# Editing an antibody Fv against a TfoX N-terminal domain

The target is a TfoX N-terminal domain-containing protein from unclassified Armatimonadota, possibly just one domain of it.

Target sequence (residues written without a prefix): MAFDAELAERVRGVLEQFPLEAGESWGEIKMFGGLCFTLNGKMTVGLGKLRLMIRLSDVDSEEAMASDLVEPMDFTGKPLKNFAYVKEEGFASDEQLLEWIRKSATYVRTLPDKPKKPRKK

Starting Fv (heavy chain H: and light chain L:, each numbered sequentially): VH: QVQLQESGPGLVKPSETLSLTCTVSGGSIDFIGFSWIRQPPGKGLEWIGYILEGGITIYNPSLKSRVTISVDTSKKQFSLKLSSVTAADTAVYYCARYEIIKGYLNLAIWGQGTMVTVSS VL: QSALTQPASVSGSPGQSITISCTGTSSDVGGLDDVSWYQQHPGKAPKFMIYDVSKRASGVSNRFSGSKSGNTASLTISGLQAEDEADYYCSSYADFTNLAFGGGTKLTVL

A model of the two together, with the target as the first chain:
């Protein structure tokens, strides 16, 4: 597998605790060698073999970098804006993982809507 | 059904910028994402980069300093710019679109390609 | 350079089965968990054939099958036909980063 199956199940369990607004749903897409969880089709949290990827607002990104719990996503020689890798110690507990997901979902909800796609299993 | 067509100058001078456009027809451009791929004559496929929803771009590390990929949703177009070209950049350039198939993101739809020659 | 190694060429006769290999050469793609296969006829764009190691794209004949063993993915073409003569490329991603293509394999139908 290109991602950790046990971590994926942890994320699913944490997503079940997250209160959705009307018309919202979580989706999953296998993409780019990993698994991406989407909120109404918008990328939110990603899993690979090595790291957890999180999409954050400008403010939360700055706070996360100051806490030393994340690394920039810098595989192009420039950090991707609003994306970071969460270090293993930064999501060791389900409580930490839920906090990252809450921050990410809050930001993702502010982004422009995408046309809906048929839900798949 | 979605179709893709590459367009741009077939001849570019060394040190200049190669600029290509991919026009999307028969569907919406506002989807998952797109890639540019190239193939030098008689050689294999080389991924250049992709652009995803929200304008997120990821480039091949070997090209990243010279590549810009962008999208114009109002024109149903996405673009490639490759700066400071040399003869090594002579290739057929393809655009391709990602599709979700049974929960998997795949580079499923390809344009016909356009030949770009870098020569004095 | 290439993280995926393919033989430069393979050949077979009509009606036979042939196999094209794709071997990972780095830890980033060594597991080959998400291998795709593309067919390219001369002068044409690549055609998407196989994804996630073994799943066929829509409209692809069941003569084409994908598999993996250890660090090597395989594309098998059974009942070989003249129109199968083409170049074949494997591809894989590594952890939300680069798309890597294999060097390509020219299939000749004799």
């Amino acid at each position: 597998m290109a991602f950790d199956a046990e971590l994926a199940e942890r994320v699913r369990g944490v997503l079940e605790q997250f209160p959705l607004e009307a018309g919202e749903s979580w989706g999953e897409i296998k993409m780019f060698g990993g698994l991406c969880f989407t909120l109404n089709g918008k990328m939110t949290v990603g899993l690979g073999k090595l790291r957890l990827m999180i999409r954050l607002s400008d403010v939360d990104s700055e706070e996360a970098m100051a806490s030393d719990l994340v690394e920039p996503m810098d595989f192009t020689g420039k950090p991707l804006k609003n994306f970071a890798y969460v270090k293993e110690e930064g999501f060791a507990s389900d409580e930490q993982l839920l906090e990252w997901i809450r921050k990410s979902a809050t930001y993702v909800r502010t982004l422009p809507d995408k046309p809906k796609k048929p839900r798949k299993k | 059904q979605v179709q893709l067509q590459e367009s741009g100058p077939g001849l570019v001078k060394p040190s200049e910028t190669l600029s290509l456009t991919c026009t999307v027809s028969g569907g919406s451009i506002d989807f998952i994402g797109f890639s540019w791929i190239r193939q030098p004559p008689g050689k294999g496929l080389e991924w250049i980069g992709y652009i995803l929803e929200g304008g997120i771009t990821i480039y091949n590390p070997s090209l990243k300093s010279r590549v810009t990929i962008s999208v114009d949703t109002s024109k149903k177009q996405f673009s490639l710019k490759l700066s400071s070209v040399t003869a090594a950049d002579t290739a057929v350039y393809y655009c391709a679109r990602y599709e979700i198939i049974k929960g998997y993101l795949n580079l499923a739809i390809w344009g016909q390609g356009t030949m770009v020659t870098v020569s004095s | 350079q290439s993280a995926l190694t393919q033989p430069a060429s393979v050949s077979g006769s009509p009606g036979q089965s042939i196999t094209i290999s794709c071997t990972g050469t780095s830890s980033d793609v060594g597991g080959l968990d998400d291998v795709s296969w593309y067919q390219q006829h001369p002068g044409k764009a690549p055609k998407f054939m196989i994804y996630d190691v073994s799943k066929r794209a829509s409209g692809v004949s069941n003569r084409f099958s994908g598999s993996k063993s250890g660090n090597t993915a395989s594309l098998t073409i059974s009942g070989l036909q003249a129109e199968d003569e083409a170049d074949y490329y494997c591809s894989s991603y590594a952890d939300f980063t680069n798309l890597a293509f294999g060097g390509g394999t020219k299939l000749t139908v004799l």

Every structure and binding effect described here is a computed prediction, not a measurement.

## H:E53→P and H:Y104→H

With H:E53→P in CDR-H2 and H:Y104→H in CDR-H3, computed binding went down. H:E53 had formed a salt bridge with R55, lain against M43 and hydrogen-bonded to its backbone. Proline kept none of this, and neighbouring H:L52 also lost M43. Histidine still rested on K30 but lacked the tyrosine's hydrogen bond to it. Either loss could have mattered, and the starting design remained the template.

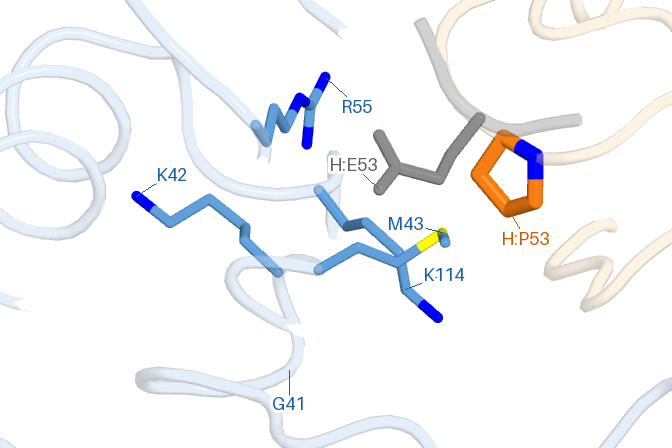
H:E53→P near M43, R55 and K114, with the old side chain gray, the new one orange and target residues blue. Here and below, any dashes link polar atoms that lie close in one sampled model; the description keeps to bonds found in a majority of the models.

## H:I56→M and L:F96→W

The modelled interaction got stronger with H:I56→M in CDR-H2 and L:F96→W in CDR-L3. Methionine kept the isoleucine's contacts with L80 and F83 and also reached M53. Tryptophan held on to M31 and F32, including a backbone hydrogen bond with F32, while trading G34, L35 and G46 for C36 and M53. It also hydrogen-bonded to the backbone of L47, something an indole NH can do and a phenyl ring cannot.

Both side chains plausibly reached further into a hydrophobic patch, though their contributions could not be separated. This variant became the template.

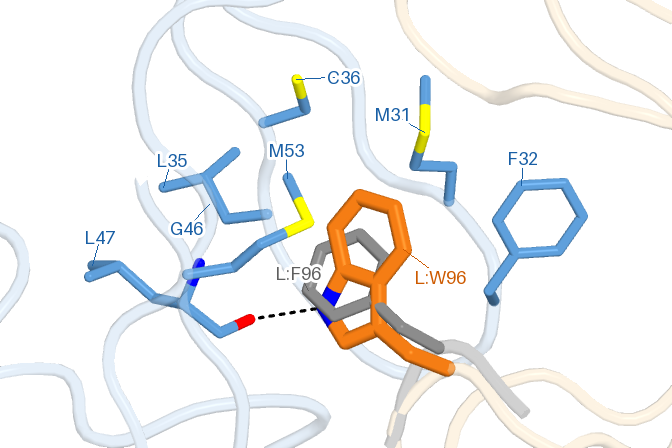
L:F96→W among M31, F32, L35, C36, G46, L47 and M53.

## H:Y59→E and H:Y98→V

Combining H:Y59→E in CDR-H2 with H:Y98→V in CDR-H3 was expected to hurt badly. H:Y59 had leaned on T76, and H:Y98 on F32. The variant could not be placed reliably on the target, so its new contacts were unknown. Exchanging broad aromatic rings for a charge and a small branched side chain may have removed support for both loops. Neither edit was kept.

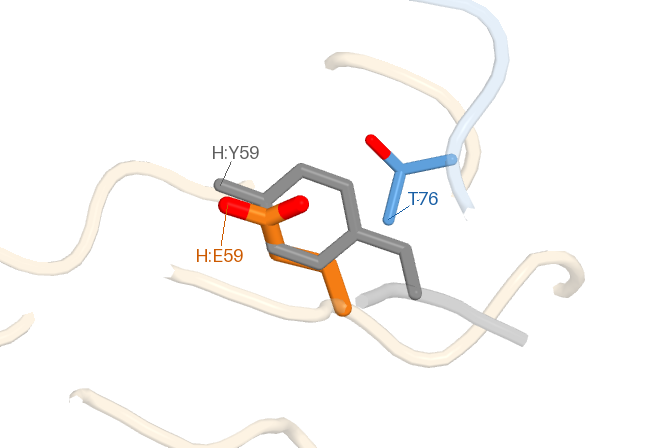
H:Y59→E beside T76.

## H:Y104→R and H:L105→D

Computed binding fell sharply after the CDR-H3 edits H:Y104→R and H:L105→D. Arginine lay along K30 as tyrosine had, but brought positive charges close together. Aspartate kept the backbone hydrogen bond with K30 and the contact with M31, but replaced leucine's packing on F32 with a hydrogen bond to its backbone. L:W96 also lost M31 and C36.

Repulsion from K30 and a carboxylate in a greasy spot were both likely costs. The template stayed as it was.

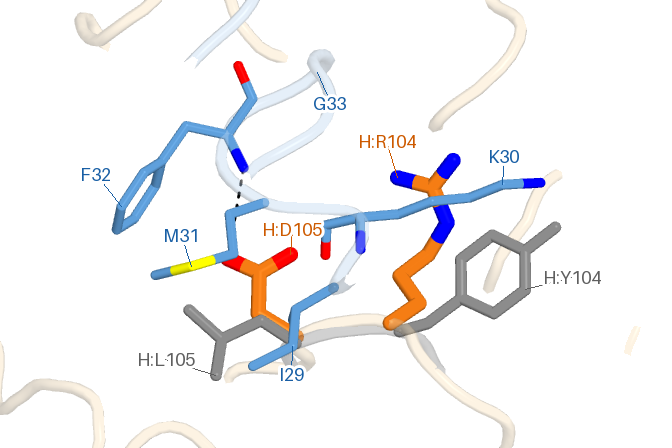
H:L105→D and H:Y104→R alongside I29, K30, M31, F32 and G33.

## L:G30→S

L:G30→S, in CDR-L1, left computed binding about level. Neither glycine nor serine made a lasting contact with the target. L:W96 picked up G46, with no evident benefit, and the variant was not adopted.

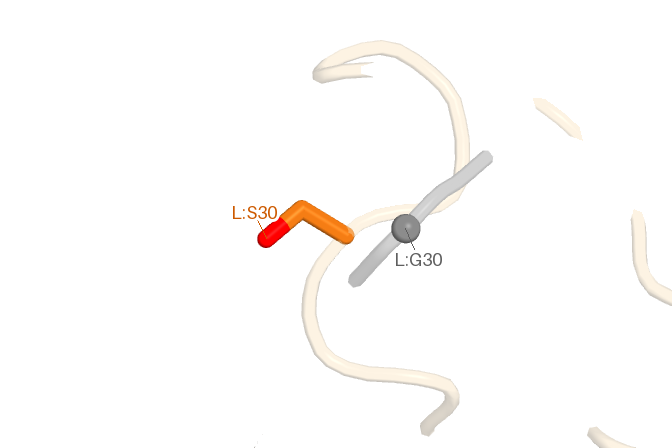
L:G30→S, with no target residue near enough to draw.

## H:Y98→P and H:L105→F

H:Y98→P and H:L105→F, both in CDR-H3, weakened the modelled interaction. Phenylalanine reproduced what leucine had done, packing against M31 and F32 and keeping the backbone bond with K30. Proline, however, gave up the tyrosine's contact with F32.

That made H:Y98→P the likelier culprit, especially as proline also constrains the backbone, but neither edit was tested alone. New hydrogen bonds from H:Y104 to K30 and from L:D33 to A2 did not rescue the pair, which was dropped.

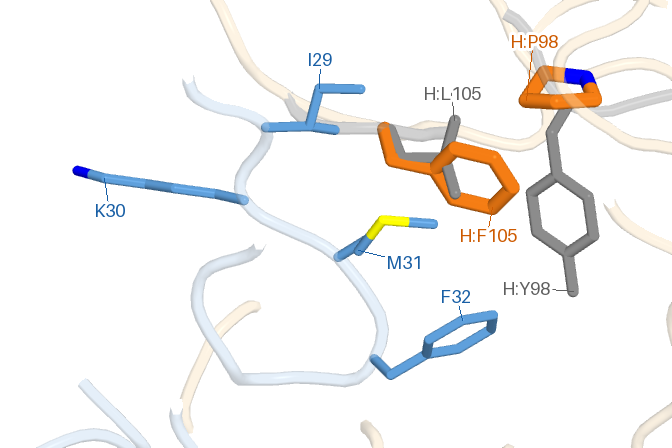
H:L105→F and H:Y98→P with I29, K30, M31 and F32.

## H:E53→L and L:T97→Q

Computed binding went down with H:E53→L in CDR-H2 and L:T97→Q in CDR-L3. Glutamine rested on F75 just as threonine had. Leucine lost the salt bridge with R55 and the contacts with M43, and only grazed K114.

Proline at this position had also lost the salt bridge, suggesting that the acid was useful opposite R55, although each substitution came with another edit. The template kept H:E53 and L:T97.

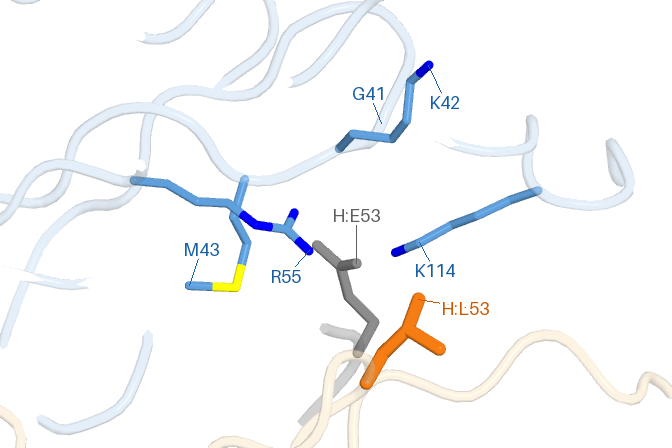
H:E53→L near M43, R55 and K114.

## L:G30→S and L:A94→D

Pairing L:G30→S in CDR-L1 with L:A94→D in CDR-L3 was expected to help. Serine now touched A2, which glycine had not, while neither alanine nor aspartate had a stable contact at L:94. Elsewhere, L:D33 gained a hydrogen bond to the backbone of M1, L:W96 gained G46, and L:D34 lost its bond to the backbone of G33.

Since serine alone had made little difference, the gain probably needed the aspartate, by itself or in combination. The contacts did not make clear why. Both edits went into the template.

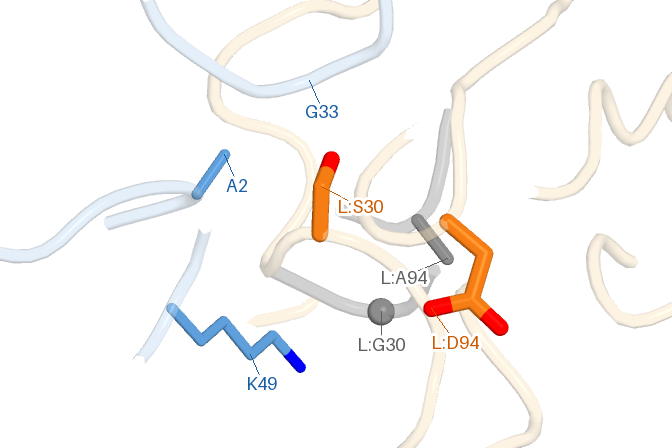
L:G30→S and L:A94→D near A2, G33 and K49, with the old binder laid onto the new pose.

## L:D34→M and L:D95→N

The modelled interaction got weaker with L:D34→M in CDR-L1 and L:D95→N in CDR-L3. Methionine settled against K30 and G33, where aspartate had only brushed F32 and G33. L:D95 had lain against G48 and hydrogen-bonded to the backbone of K49, whereas asparagine bonded to the backbone of A2 instead. H:M56 also lost M53.

Letting go of the G48–K49 loop may have been costly, as may removing negative charge near the target's lysines. Both aspartates were retained.

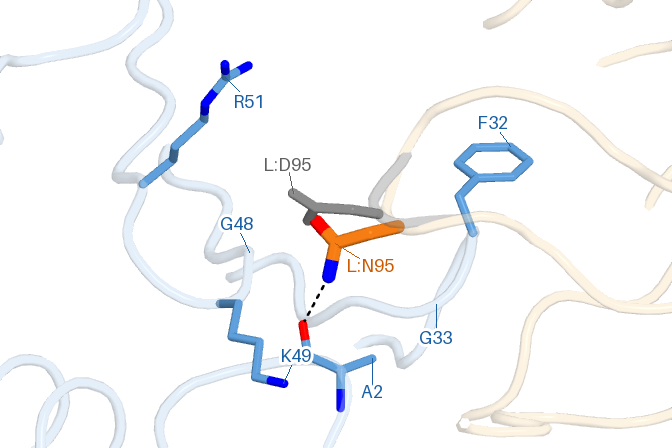
L:D95→N among A2, F32, G33, G48, K49 and R51.

## H:I32→Y

H:I32→Y, in CDR-H1, hardly moved computed binding. The ring skimmed K114 as the isoleucine had, apparently finding little to grip at this edge of the interface. H:F31 gained a backbone hydrogen bond to K114 and H:M56 reached M73, but the template was unchanged.

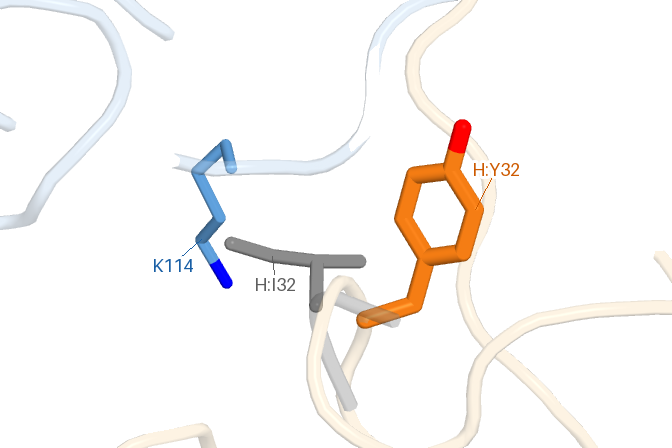
H:I32→Y next to K114.

## H:M56→I and L:W96→F

H:M56→I and L:W96→F, which restored the starting residues in CDR-H2 and CDR-L3, lowered computed binding. Isoleucine touched only F83, where methionine had also covered M53 and L80. Phenylalanine gained G34 and L35 but lost C36, G46, M53 and the hydrogen bond to the backbone of L47.

This supported the value of the longer-reaching pair, again without showing which member mattered more. H:M56 and L:W96 stayed.

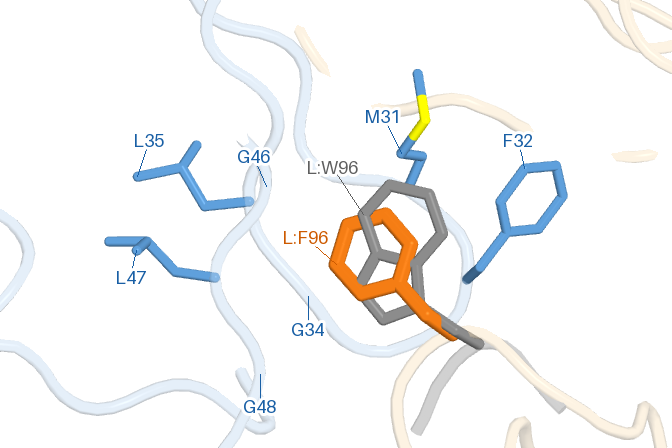
L:W96→F among M31, F32, G34, L35, G46, L47 and G48.

## H:Y59→F and L:D33→S

Computed binding held roughly steady with H:Y59→F in CDR-H2 and L:D33→S in CDR-L1. Phenylalanine lay on T76 as tyrosine had, suggesting that the hydroxyl was dispensable. Serine gave up the aspartate's packing and hydrogen bond with M1, and only brushed M1 and A2. Chain ends are often mobile, which could explain why that loss cost so little. The variant was set aside.

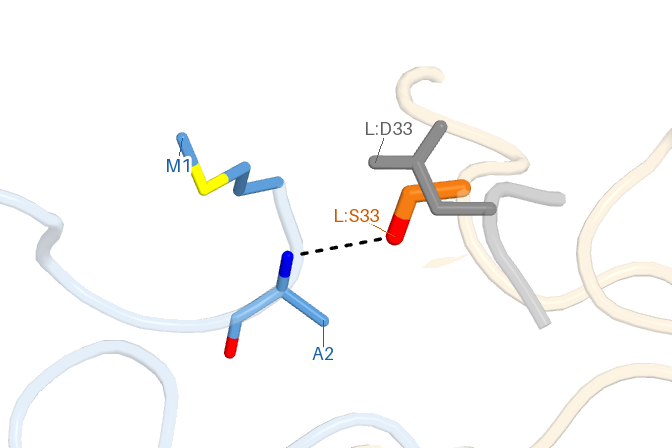
L:D33→S beside M1 and A2.

## H:I58→A

The CDR-H2 edit H:I58→A strengthened the modelled interaction. Alanine still touched F75, as isoleucine had, and the changes came around it. H:M56 left M53 and gained M73 and F75, while H:T57 came to rest on T76. L:D33 lost its hydrogen bond to M1.

Trimming a bulky branched side chain seemed to let CDR-H2 nestle against the target's M73–T76 loop. As the only edit, it could take the credit, and it joined the template.

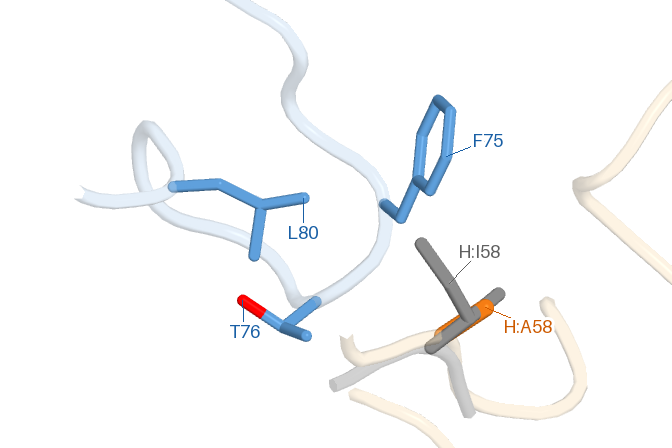
H:I58→A with F75, T76 and L80.

## H:T57→D and H:Y104→F

H:T57→D in CDR-H2 and H:Y104→F in CDR-H3 made no clear difference to computed binding. Each kept its predecessor's partner, with aspartate on T76 and phenylalanine on K30, so the tyrosine's hydroxyl did not appear essential. H:E53 gained a salt bridge with K114, while H:M56 lost M73 and F75, changes that may have offset each other. Neither edit was carried forward.

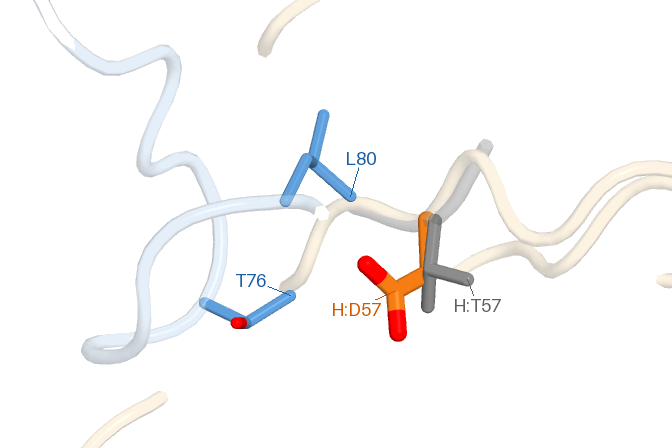
H:T57→D near T76 and L80.

## H:L52→R and L:D95→Y

With H:L52→R in CDR-H2 and L:D95→Y in CDR-L3, computed binding dropped steeply. H:L52 had sat against F32 and M43, and L:D95 had held G48 and K49. No dependable model of the complex emerged, so any explanation was tentative. Arginine would have pushed a charge into a hydrophobic contact, and tyrosine might have crowded the G48–K49 loop. The template kept both original residues.

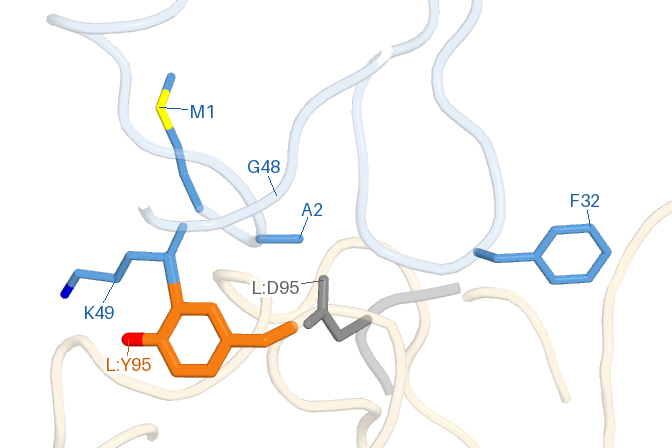
L:D95→Y with M1, A2, F32, G48 and K49.

## H:F31→Y and L:D33→N

The modelled interaction was much the same after H:F31→Y in CDR-H1 and L:D33→N in CDR-L1. Tyrosine just reached K114, where phenylalanine had made no persistent contact. Asparagine, like the aspartate it replaced, only glanced off M1 and A2. L:D34 regained its bond to the backbone of G33, but these peripheral changes seemed to count for little and were not kept.

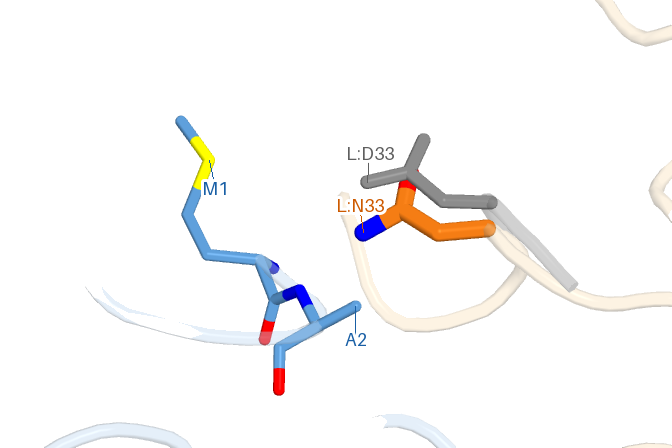
L:D33→N beside M1 and A2.

## H:G55→R

H:G55→R, in CDR-H2, was expected to hurt. Glycine had been in light contact with L80 and F83. Arginine hydrogen-bonded to Y107 but brought its charge close to the target's own R55. H:M56 lost M73, H:T57 lost T76 and H:D30 lost P115, although H:E53 gained M43 and a salt bridge with K114.

Repulsion and a disturbed loop probably outweighed the new bonds. The template kept its glycine.

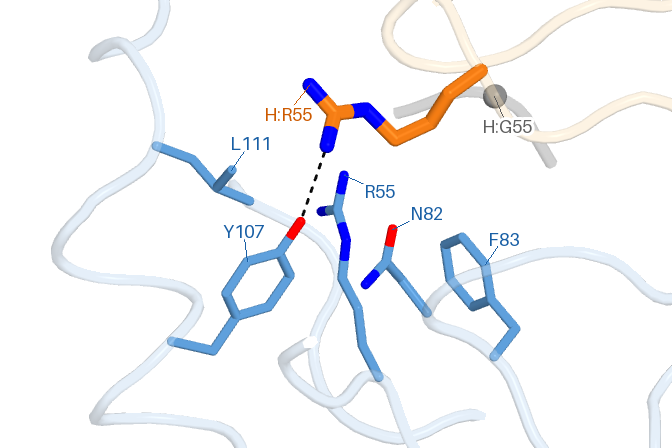
H:G55→R among the target's R55, N82, F83, Y107 and L111.

## The final design

The best design was the H:I58→A variant, which also carried H:I56→M, L:G30→S, L:A94→D and L:F96→W. Its computed binding was far stronger than that of the starting Fv, and its interface was modelled with confidence.

Final sequence: VH: QVQLQESGPGLVKPSETLSLTCTVSGGSIDFIGFSWIRQPPGKGLEWIGYILEGGMTAYNPSLKSRVTISVDTSKKQFSLKLSSVTAADTAVYYCARYEIIKGYLNLAIWGQGTMVTVSS VL: QSALTQPASVSGSPGQSITISCTGTSSDVSGLDDVSWYQQHPGKAPKFMIYDVSKRASGVSNRFSGSKSGNTASLTISGLQAEDEADYYCSSYDDWTNLAFGGGTKLTVL

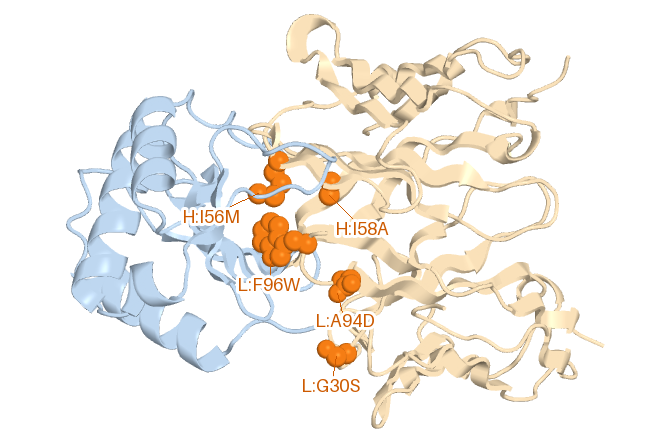
The final complex, with the target pale blue, the binder pale orange and side chains that differ from the start as orange spheres.

## What this target wants from a binder

The predictions favored hydrophobic and aromatic side chains around F32, supplied by H:Y50, H:L52, H:Y98, H:L105, L:Y93 and L:W96. Backbone hydrogen bonds tied H:G103 and H:L105 to K30, and an uncharged aromatic at H:104 suited that lysine's side chain. Tryptophan at L:96, reaching C36, M53 and the backbone of L47, was favored together with a flexible methionine at H:56.

Along the M73–T76 loop, the models preferred a small residue at H:58 and accepted either aromatic tried at H:59. They also favored keeping glutamate at H:53 opposite R55 and aspartate at L:95 beside K49. Aspartate at L:94 with serine at L:30 was predicted to help, for less obvious reasons.

The predictions argued against positive charge near K30 or R55, charged residues in the hydrophobic contacts around F32, and loss of the ring at H:98, though most of that evidence came from paired edits. Changes at H:31, H:32 and L:33, facing the ends of the target chain, had little computed effect.